Engineer: The surface this nanobody covers is a stretch of beta strands and adjoining loops on a lipocalin-like domain-containing protein from Pedobacter.

The target sequence is: MKFLSMILVICLYFSNTKAQEVNYQSIKGSWEYKSPKGKTKLTYKFDVDNKFTSLTEHKEKELQAEGMYEFDKKDDLDRLKLTLTDKANSNQSQILYHFIKFAGADTLKIQSVNDKQTKWLPERRRNTMIFVRKKEKPKE

The starting binder is: QLQLVESGGGLVQAGGSLRLSCTASGSTLFMGWFRQGPGKEREFVAYTFVNVFITYYADSVKGRFTISRDNAKNTLYLQMNSLKSEDTAVYYCAATEITGDGEPVWGKGTRVTVSS

Predicted starting complex, target first:
Amino acid sequence: MKFLSMILVICLYFSNTKAQEVNYQSIKGSWEYKSPKGKTKLTYKFDVDNKFTSLTEHKEKELQAEGMYEFDKKDDLDRLKLTLTDKANSNQSQILYHFIKFAGADTLKIQSVNDKQTKWLPERRRNTMIFVRKKEKPKE
Amino acid sequence: QLQLVESGGGLVQAGGSLRLSCTASGSTLFMGWFRQGPGKEREFVAYTFVNVFITYYADSVKGRFTISRDNAKNTLYLQMNSLKSEDTAVYYCAATEITGDGEPVWGKGTRVTVSS
């Protein structure tokens, strides 16, 4: 009589799925928004040294902006601050505030807000942009 | 439906300044200013993409006109400096809703008269 000895090695891989923190490391890279009808595409790039660039594509027009990005907290909500300089008028810059959160490791939700707002507006297509992380092409 | 209301037009002497306002009833992707002078076709003045503040100006107004925005009020401003008689026009605001999928909406306009 042969006894089959089964050594079952159970590799229990528990995926520790924590809410993604918004910080310089987690946000770094390029992110894309596409409008529901596809007429508008935004590409945001969060780079080293707090550098921010955007590309807006709308009806065959292409617009680039650049500046700096920072994070802070407003009543425990993550806030993205963009400081953009108008290249066409170099004596002007503007600060734009956004609430920002992950909706998955590769998905961001962003609402434009003022500096006094303390909560997200109810999320609607008309006030909330959903950005998806762009995958970097493998080298070679 | 998105609605736009302009204000701030008036009479001003050449070399003077004026600030126009355009308030939208909701969030917008881009907003801009156009104008129509006496006997002329409507022409582009300036516009911006609201969420990232990229601006474009007509050559005739570069260095004299500046766009700024109050996001909390959905309001676009046009600061007009060093005004000339050729700046006399009805100034119209135009915008699209935040997705950019809809057609542009126009305001009723605000009149600017630059006297010599």

Numbering is sequential along each chain, with no antibody scheme. What are the comparisons based on?

Analyst: All structures and binding effects here come from computation, not measurement.

Engineer: The first candidate is N51H. Binder N51 hydrogen-bonds to target S112 and rests against M129. Is the mutation predicted to be affinity-enhancing, affinity-reducing or neutral?

Analyst: Neutral, so the starting design remains the current lead. Histidine keeps both contacts, apparently serving as an equivalent polar partner.

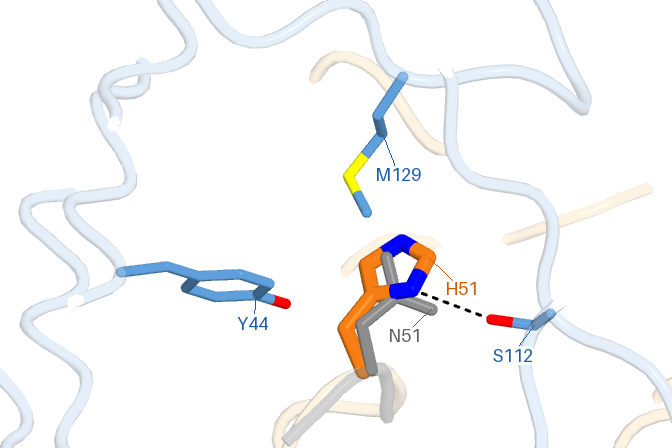
N51H beside target Y44, S112 and M129, with the old side chain gray, the new one orange and target residues blue. Throughout, dashed lines are the polar contacts of just the one model drawn; a bond that most other predictions lack is treated as absent in the text.

Engineer: Binder D101 hydrogen-bonds to target S35 and the backbone of K37 and K39, all in one loop. Does D101Q tighten or loosen the modelled complex?

Analyst: It loosens it greatly, leaving no reliable pose. Aspartate's short, charged side chain probably suits this lysine-rich loop in a way that longer, neutral glutamine cannot.

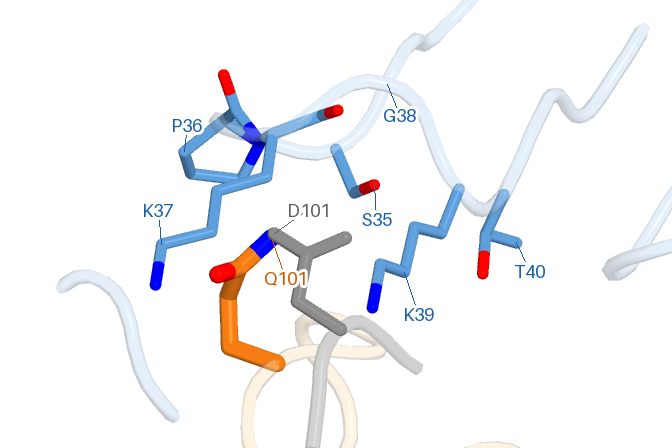
D101Q beside the target segment from S35 to T40.

Engineer: Binder F53 lies against target Q94. Would F53Y be expected to raise or lower binding?

Analyst: Neither, most likely. Tyrosine adds target L84, while binder V52 leaves target Y44 and S54, so gains and losses may cancel.

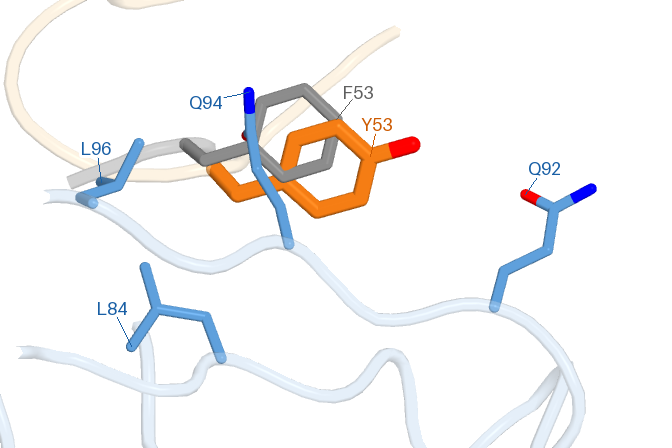
F53Y with target L84, Q92, Q94 and L96.

Engineer: D101H replaces the aspartate that bonds to target S35, K37 and K39. How is its predicted effect classified?

Analyst: Strongly affinity-reducing, with no dependable placement of the binder. Histidine can hydrogen-bond, but its ring presumably cannot mimic a compact carboxylate.

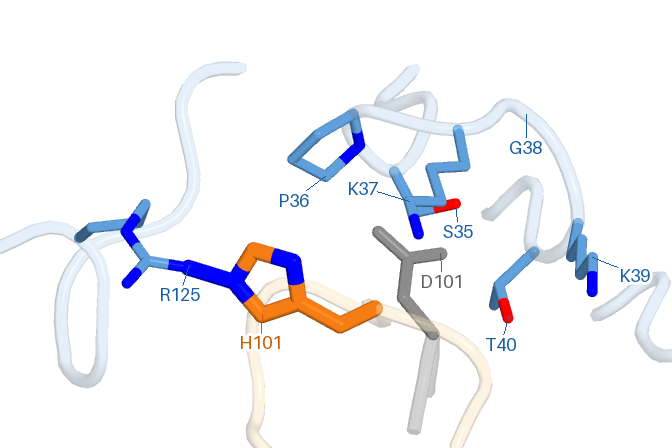
D101H with target S35 through T40 and R125.

Engineer: F53S removes the binder ring that meets target Q94. Is the modelled complex tighter or looser?

Analyst: Neither, and the starting design still leads. Serine touches target L84 and hydrogen-bonds to Q94, which may make up for the missing ring.

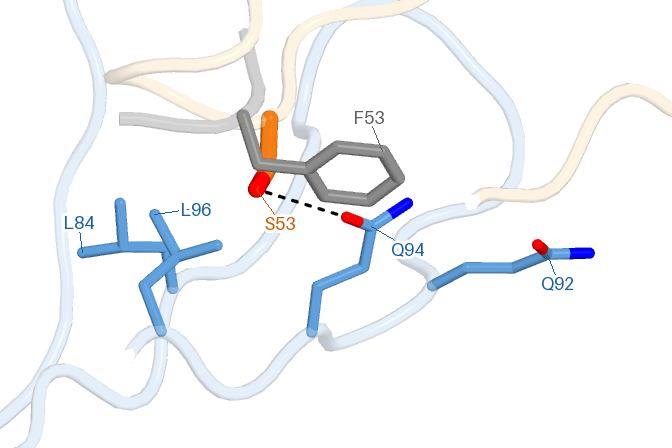
F53S with target L84, Q92, Q94 and L96.

Engineer: Binder F30 only grazes target H58. Should we expect F30I to raise or lower binding?

Analyst: Raise it, by a large predicted margin, so this becomes the current lead. Isoleucine also just grazes H58. Elsewhere, binder N51 gains a hydrogen bond to target T56, and binder V52 and F53 reach target A65 and D86, though other contacts disappear. The smaller, branched residue may let nearby loops settle differently; its own contacts do not explain the gain.

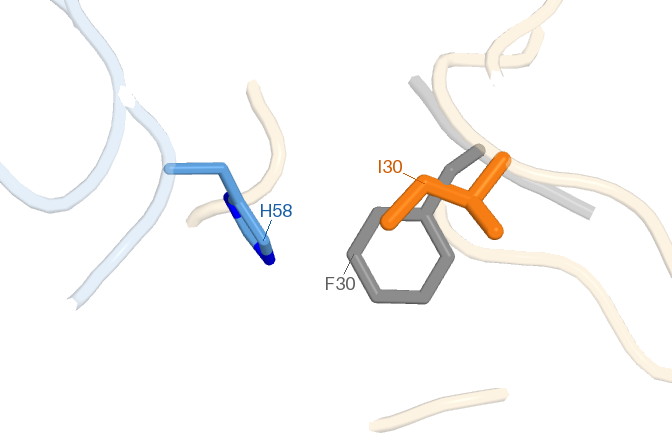
F30I beside target H58.

Engineer: On that lead, L29N comes with D101S. Binder L29 touches target H58, and binder D101 still holds the target's S35 loop. Which class does the prediction give?

Analyst: Strongly affinity-reducing, and no trustworthy pose emerges. Losing the aspartate is a likely cause, given the single mutations there, but L29N may contribute.

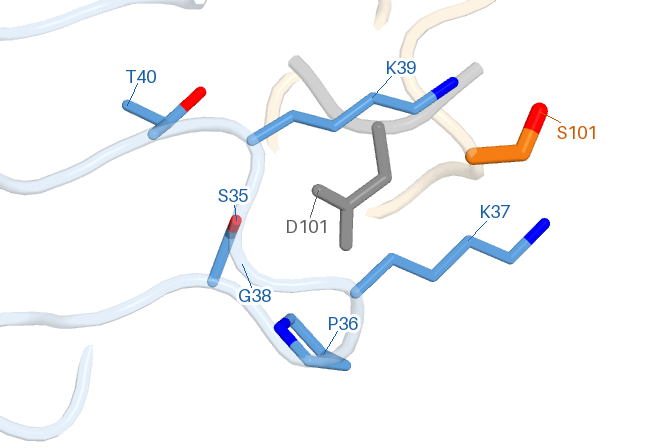
D101S, laid onto the earlier design's pose, with target S35 through T40.

Engineer: Binder V50 makes only marginal contact with target L96. Does V50G tighten or loosen the computed complex?

Analyst: It loosens it. Glycine is similarly peripheral, and despite some new contacts elsewhere, binder F49 loses target H58 and binder N71 loses its bond to the target's I95 backbone. Glycine may make this binder loop too flexible.

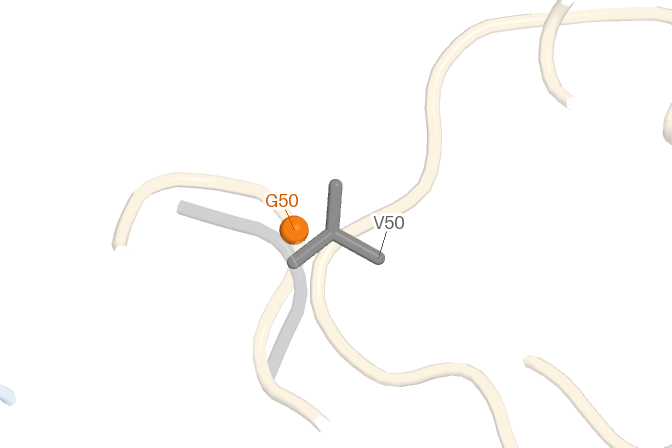
V50G, with no target residue close enough to be drawn.

Engineer: Next is F53Q with D101W. Binder F53 meets target D86 and Q94, while binder D101 bonds to the target's S35 loop. Is binding expected to rise or fall?

Analyst: Fall sharply, most likely, and the binder has no credible pose. Bulky tryptophan probably cannot stand in for aspartate, although the two mutations are not separated here.

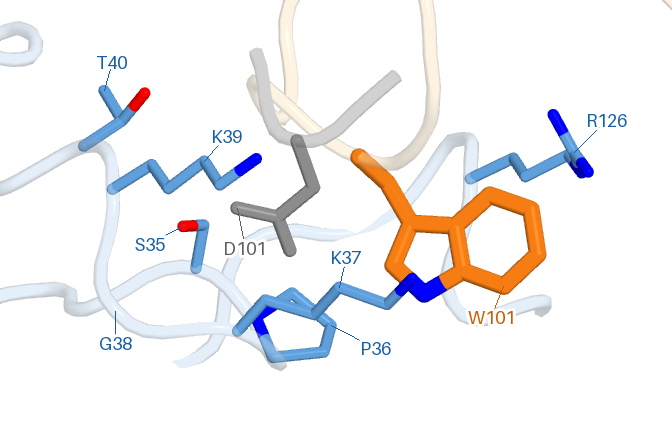
D101W with target S35 through T40 and R126.

Engineer: Binder Y47 skims target K61, and binder T99 touches target P36 while its backbone bonds to T40. How does Y47F with T99S classify?

Analyst: As strongly affinity-reducing in the prediction. F47 has no stable target contact, and the S99 backbone bonds to target Y33, leaving P36 and T40. A shifted loop or the missing tyrosine hydroxyl could be responsible.

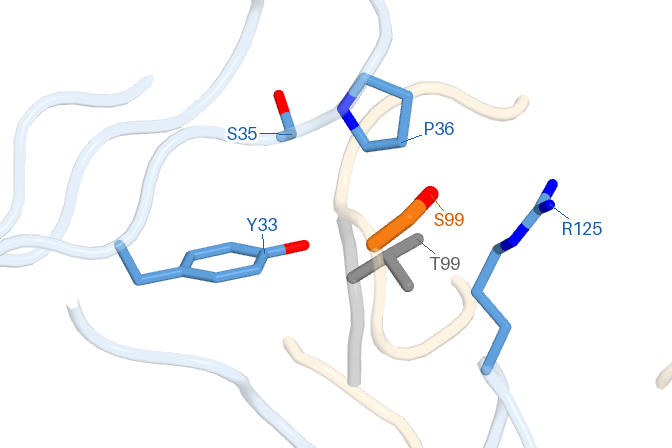
T99S with target Y33, S35, P36 and R125.

Engineer: Another candidate pairs F49W with T99I. Binder F49 lies across target T56, H58 and L63, and binder T99 meets target P36 and T40. Does the modelled complex tighten or loosen?

Analyst: It loosens. Tryptophan keeps the same partners, whereas isoleucine moves to target R125 and bonds through its backbone to Y33. That resembles the shift with serine and may be costly, but the larger ring could also matter.

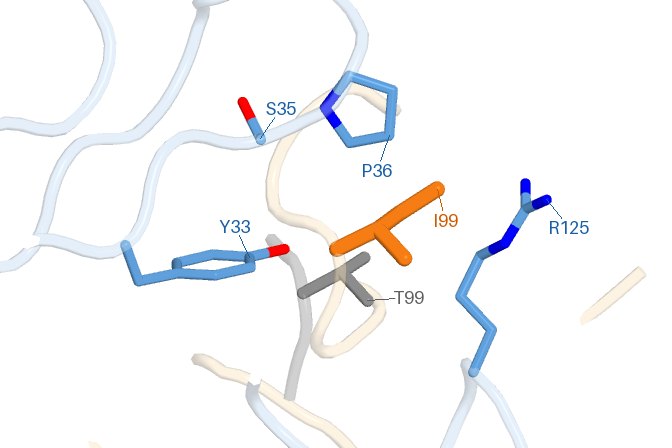
T99I with target Y33, S35, P36 and R125.

Engineer: Binder F53 contacts target D86 and Q94, and binder I54 contacts target L63. Would F53N with I54K raise or lower expected binding?

Analyst: It would likely leave binding about the same, so the lead still carries only F30I. Asparagine retains Q94 and lysine retains L63, perhaps using its hydrocarbon stem much as isoleucine does.

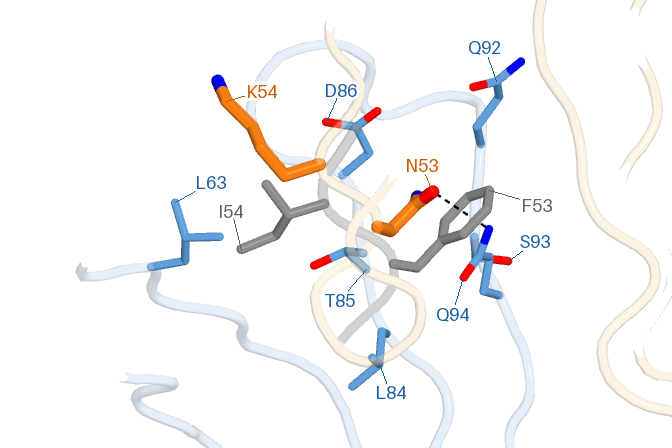
F53N and I54K with target residues including L63, D86 and Q94.

Engineer: Binder E97 is just within reach of target R126. What is the predicted class for E97D?

Analyst: Affinity-enhancing, and it joins F30I in the current lead. Aspartate sits against R126, and neighbouring binder I98 gains target N127. With the same charge on a shorter side chain, it may let the binder fit closer to this basic loop.

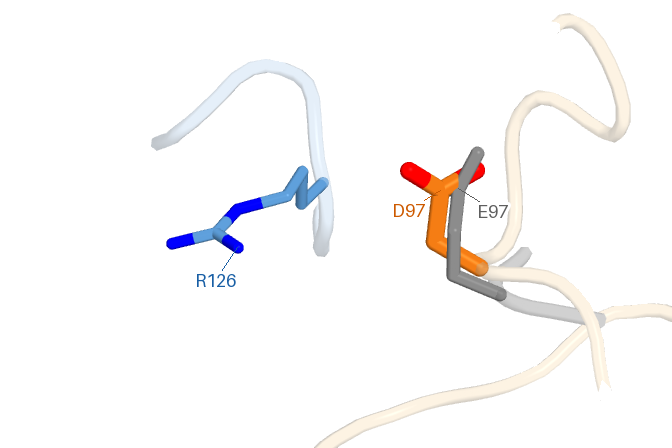
E97D beside target R126.

Engineer: Binder F49 now covers target T56, H58, K61 and L63. In the model, does F49S tighten or loosen the complex?

Analyst: It loosens it substantially. Serine scarcely reaches T56 and L63, and binder Y47 loses its hydrogen bond to target K61. These strands seem to need a broad nonpolar side chain over them.

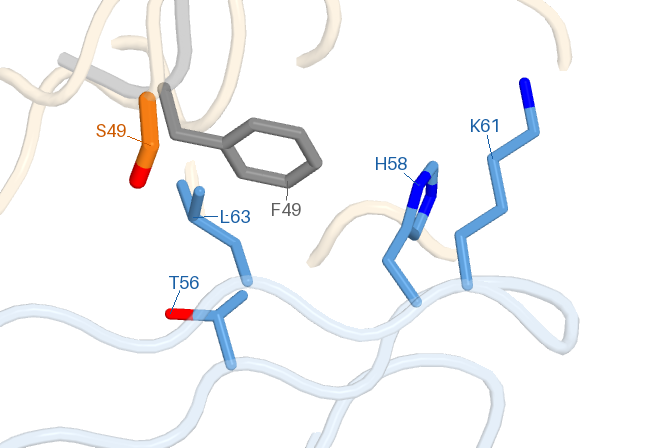
F49S with target T56, H58, K61 and L63.

Engineer: Binder V52 touches target A65, and binder I54 touches target L63 and A65. Relative to the current lead, would V52H with I54Y be expected to raise or lower binding?

Analyst: Raise it, most likely, and both are carried forward. Histidine lies along target L63 to A65 and hydrogen-bonds to the Q64 backbone, while its own backbone bonds to target Q94. Tyrosine keeps L63 and hydrogen-bonds to target K61, a bond binder Y47 gives up. Polar rings may suit these strands by combining packing with hydrogen bonding, but the credit belongs to the pair.

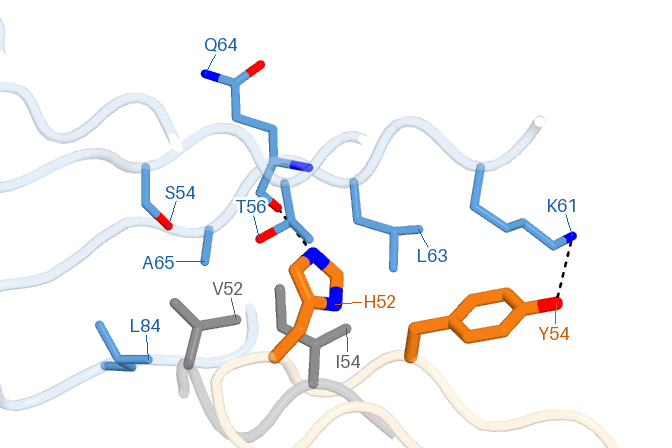
V52H and I54Y with target residues including K61, L63, Q64 and A65.

Engineer: In this lead, binder F53 contacts target L84, T85, D86, Q92, S93 and Q94. How does the prediction classify F53S here?

Analyst: Affinity-reducing. Serine only brushes that patch, and binder H52 and Y54 lose their bonds to target Q64 and K61. The same mutation is neutral in the starting design, probably because the ring has much less contact to lose there.

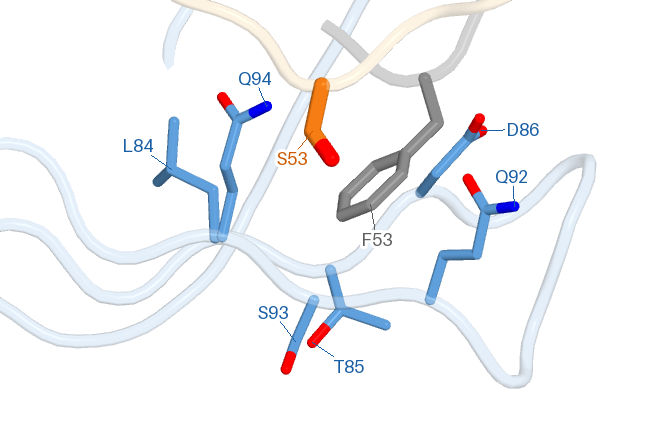
F53S with target L84 to D86 and Q92 to Q94.

Engineer: Binder T99 still rests on target P36, with its backbone bonded to T40. Does T99F tighten or loosen the computed complex?

Analyst: It loosens it. Phenylalanine keeps both interactions and adds target Y33, S35, R125 and R126, so the contacts do not explain the decline. Touching more of the target need not mean fitting it better.

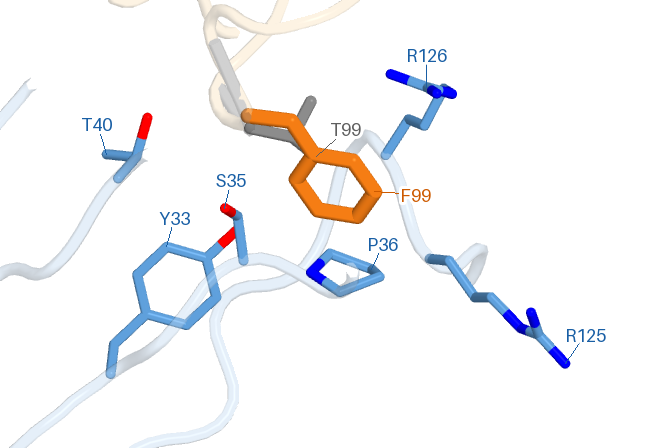
T99F with target Y33, S35, P36, T40, R125 and R126.

Engineer: Which candidate ranks highest overall?

Analyst: The one carrying F30I, V52H, I54Y and E97D. It is predicted to bind far better than the starting design, and its interface is modelled with confidence.

Its sequence is: QLQLVESGGGLVQAGGSLRLSCTASGSTLIMGWFRQGPGKEREFVAYTFVNHFYTYYADSVKGRFTISRDNAKNTLYLQMNSLKSEDTAVYYCAATDITGDGEPVWGKGTRVTVSS

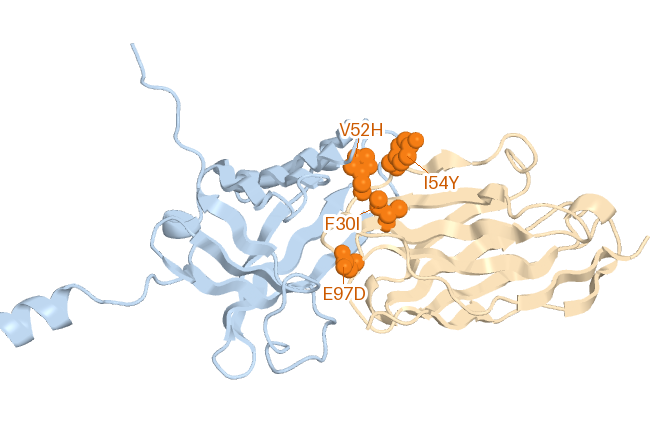
The whole final complex, with the target pale blue, the binder pale orange and side chains that differ from the start as orange spheres.

Engineer: What does this target want from a binder?

Analyst: The predictions favor two anchors: binder D101, hydrogen-bonded into the target loop from S35 to K39, and binder F49, spread over target T56, H58 and L63. Around them, they prefer isoleucine to phenylalanine at binder position 30, a short acid at 97 facing target R126, and the binder pair H52 and Y54 along target K61 to A65. Binder position 53 tolerates several side chains when lightly engaged, but favors phenylalanine over serine once it sits between the target's L84 and Q94 segments.

On the binder, the predictions argue against replacing D101, shrinking F49 to serine or putting glycine at 50. They also favor keeping threonine at 99, since every candidate that changes it fares worse, although only T99F tests that position alone.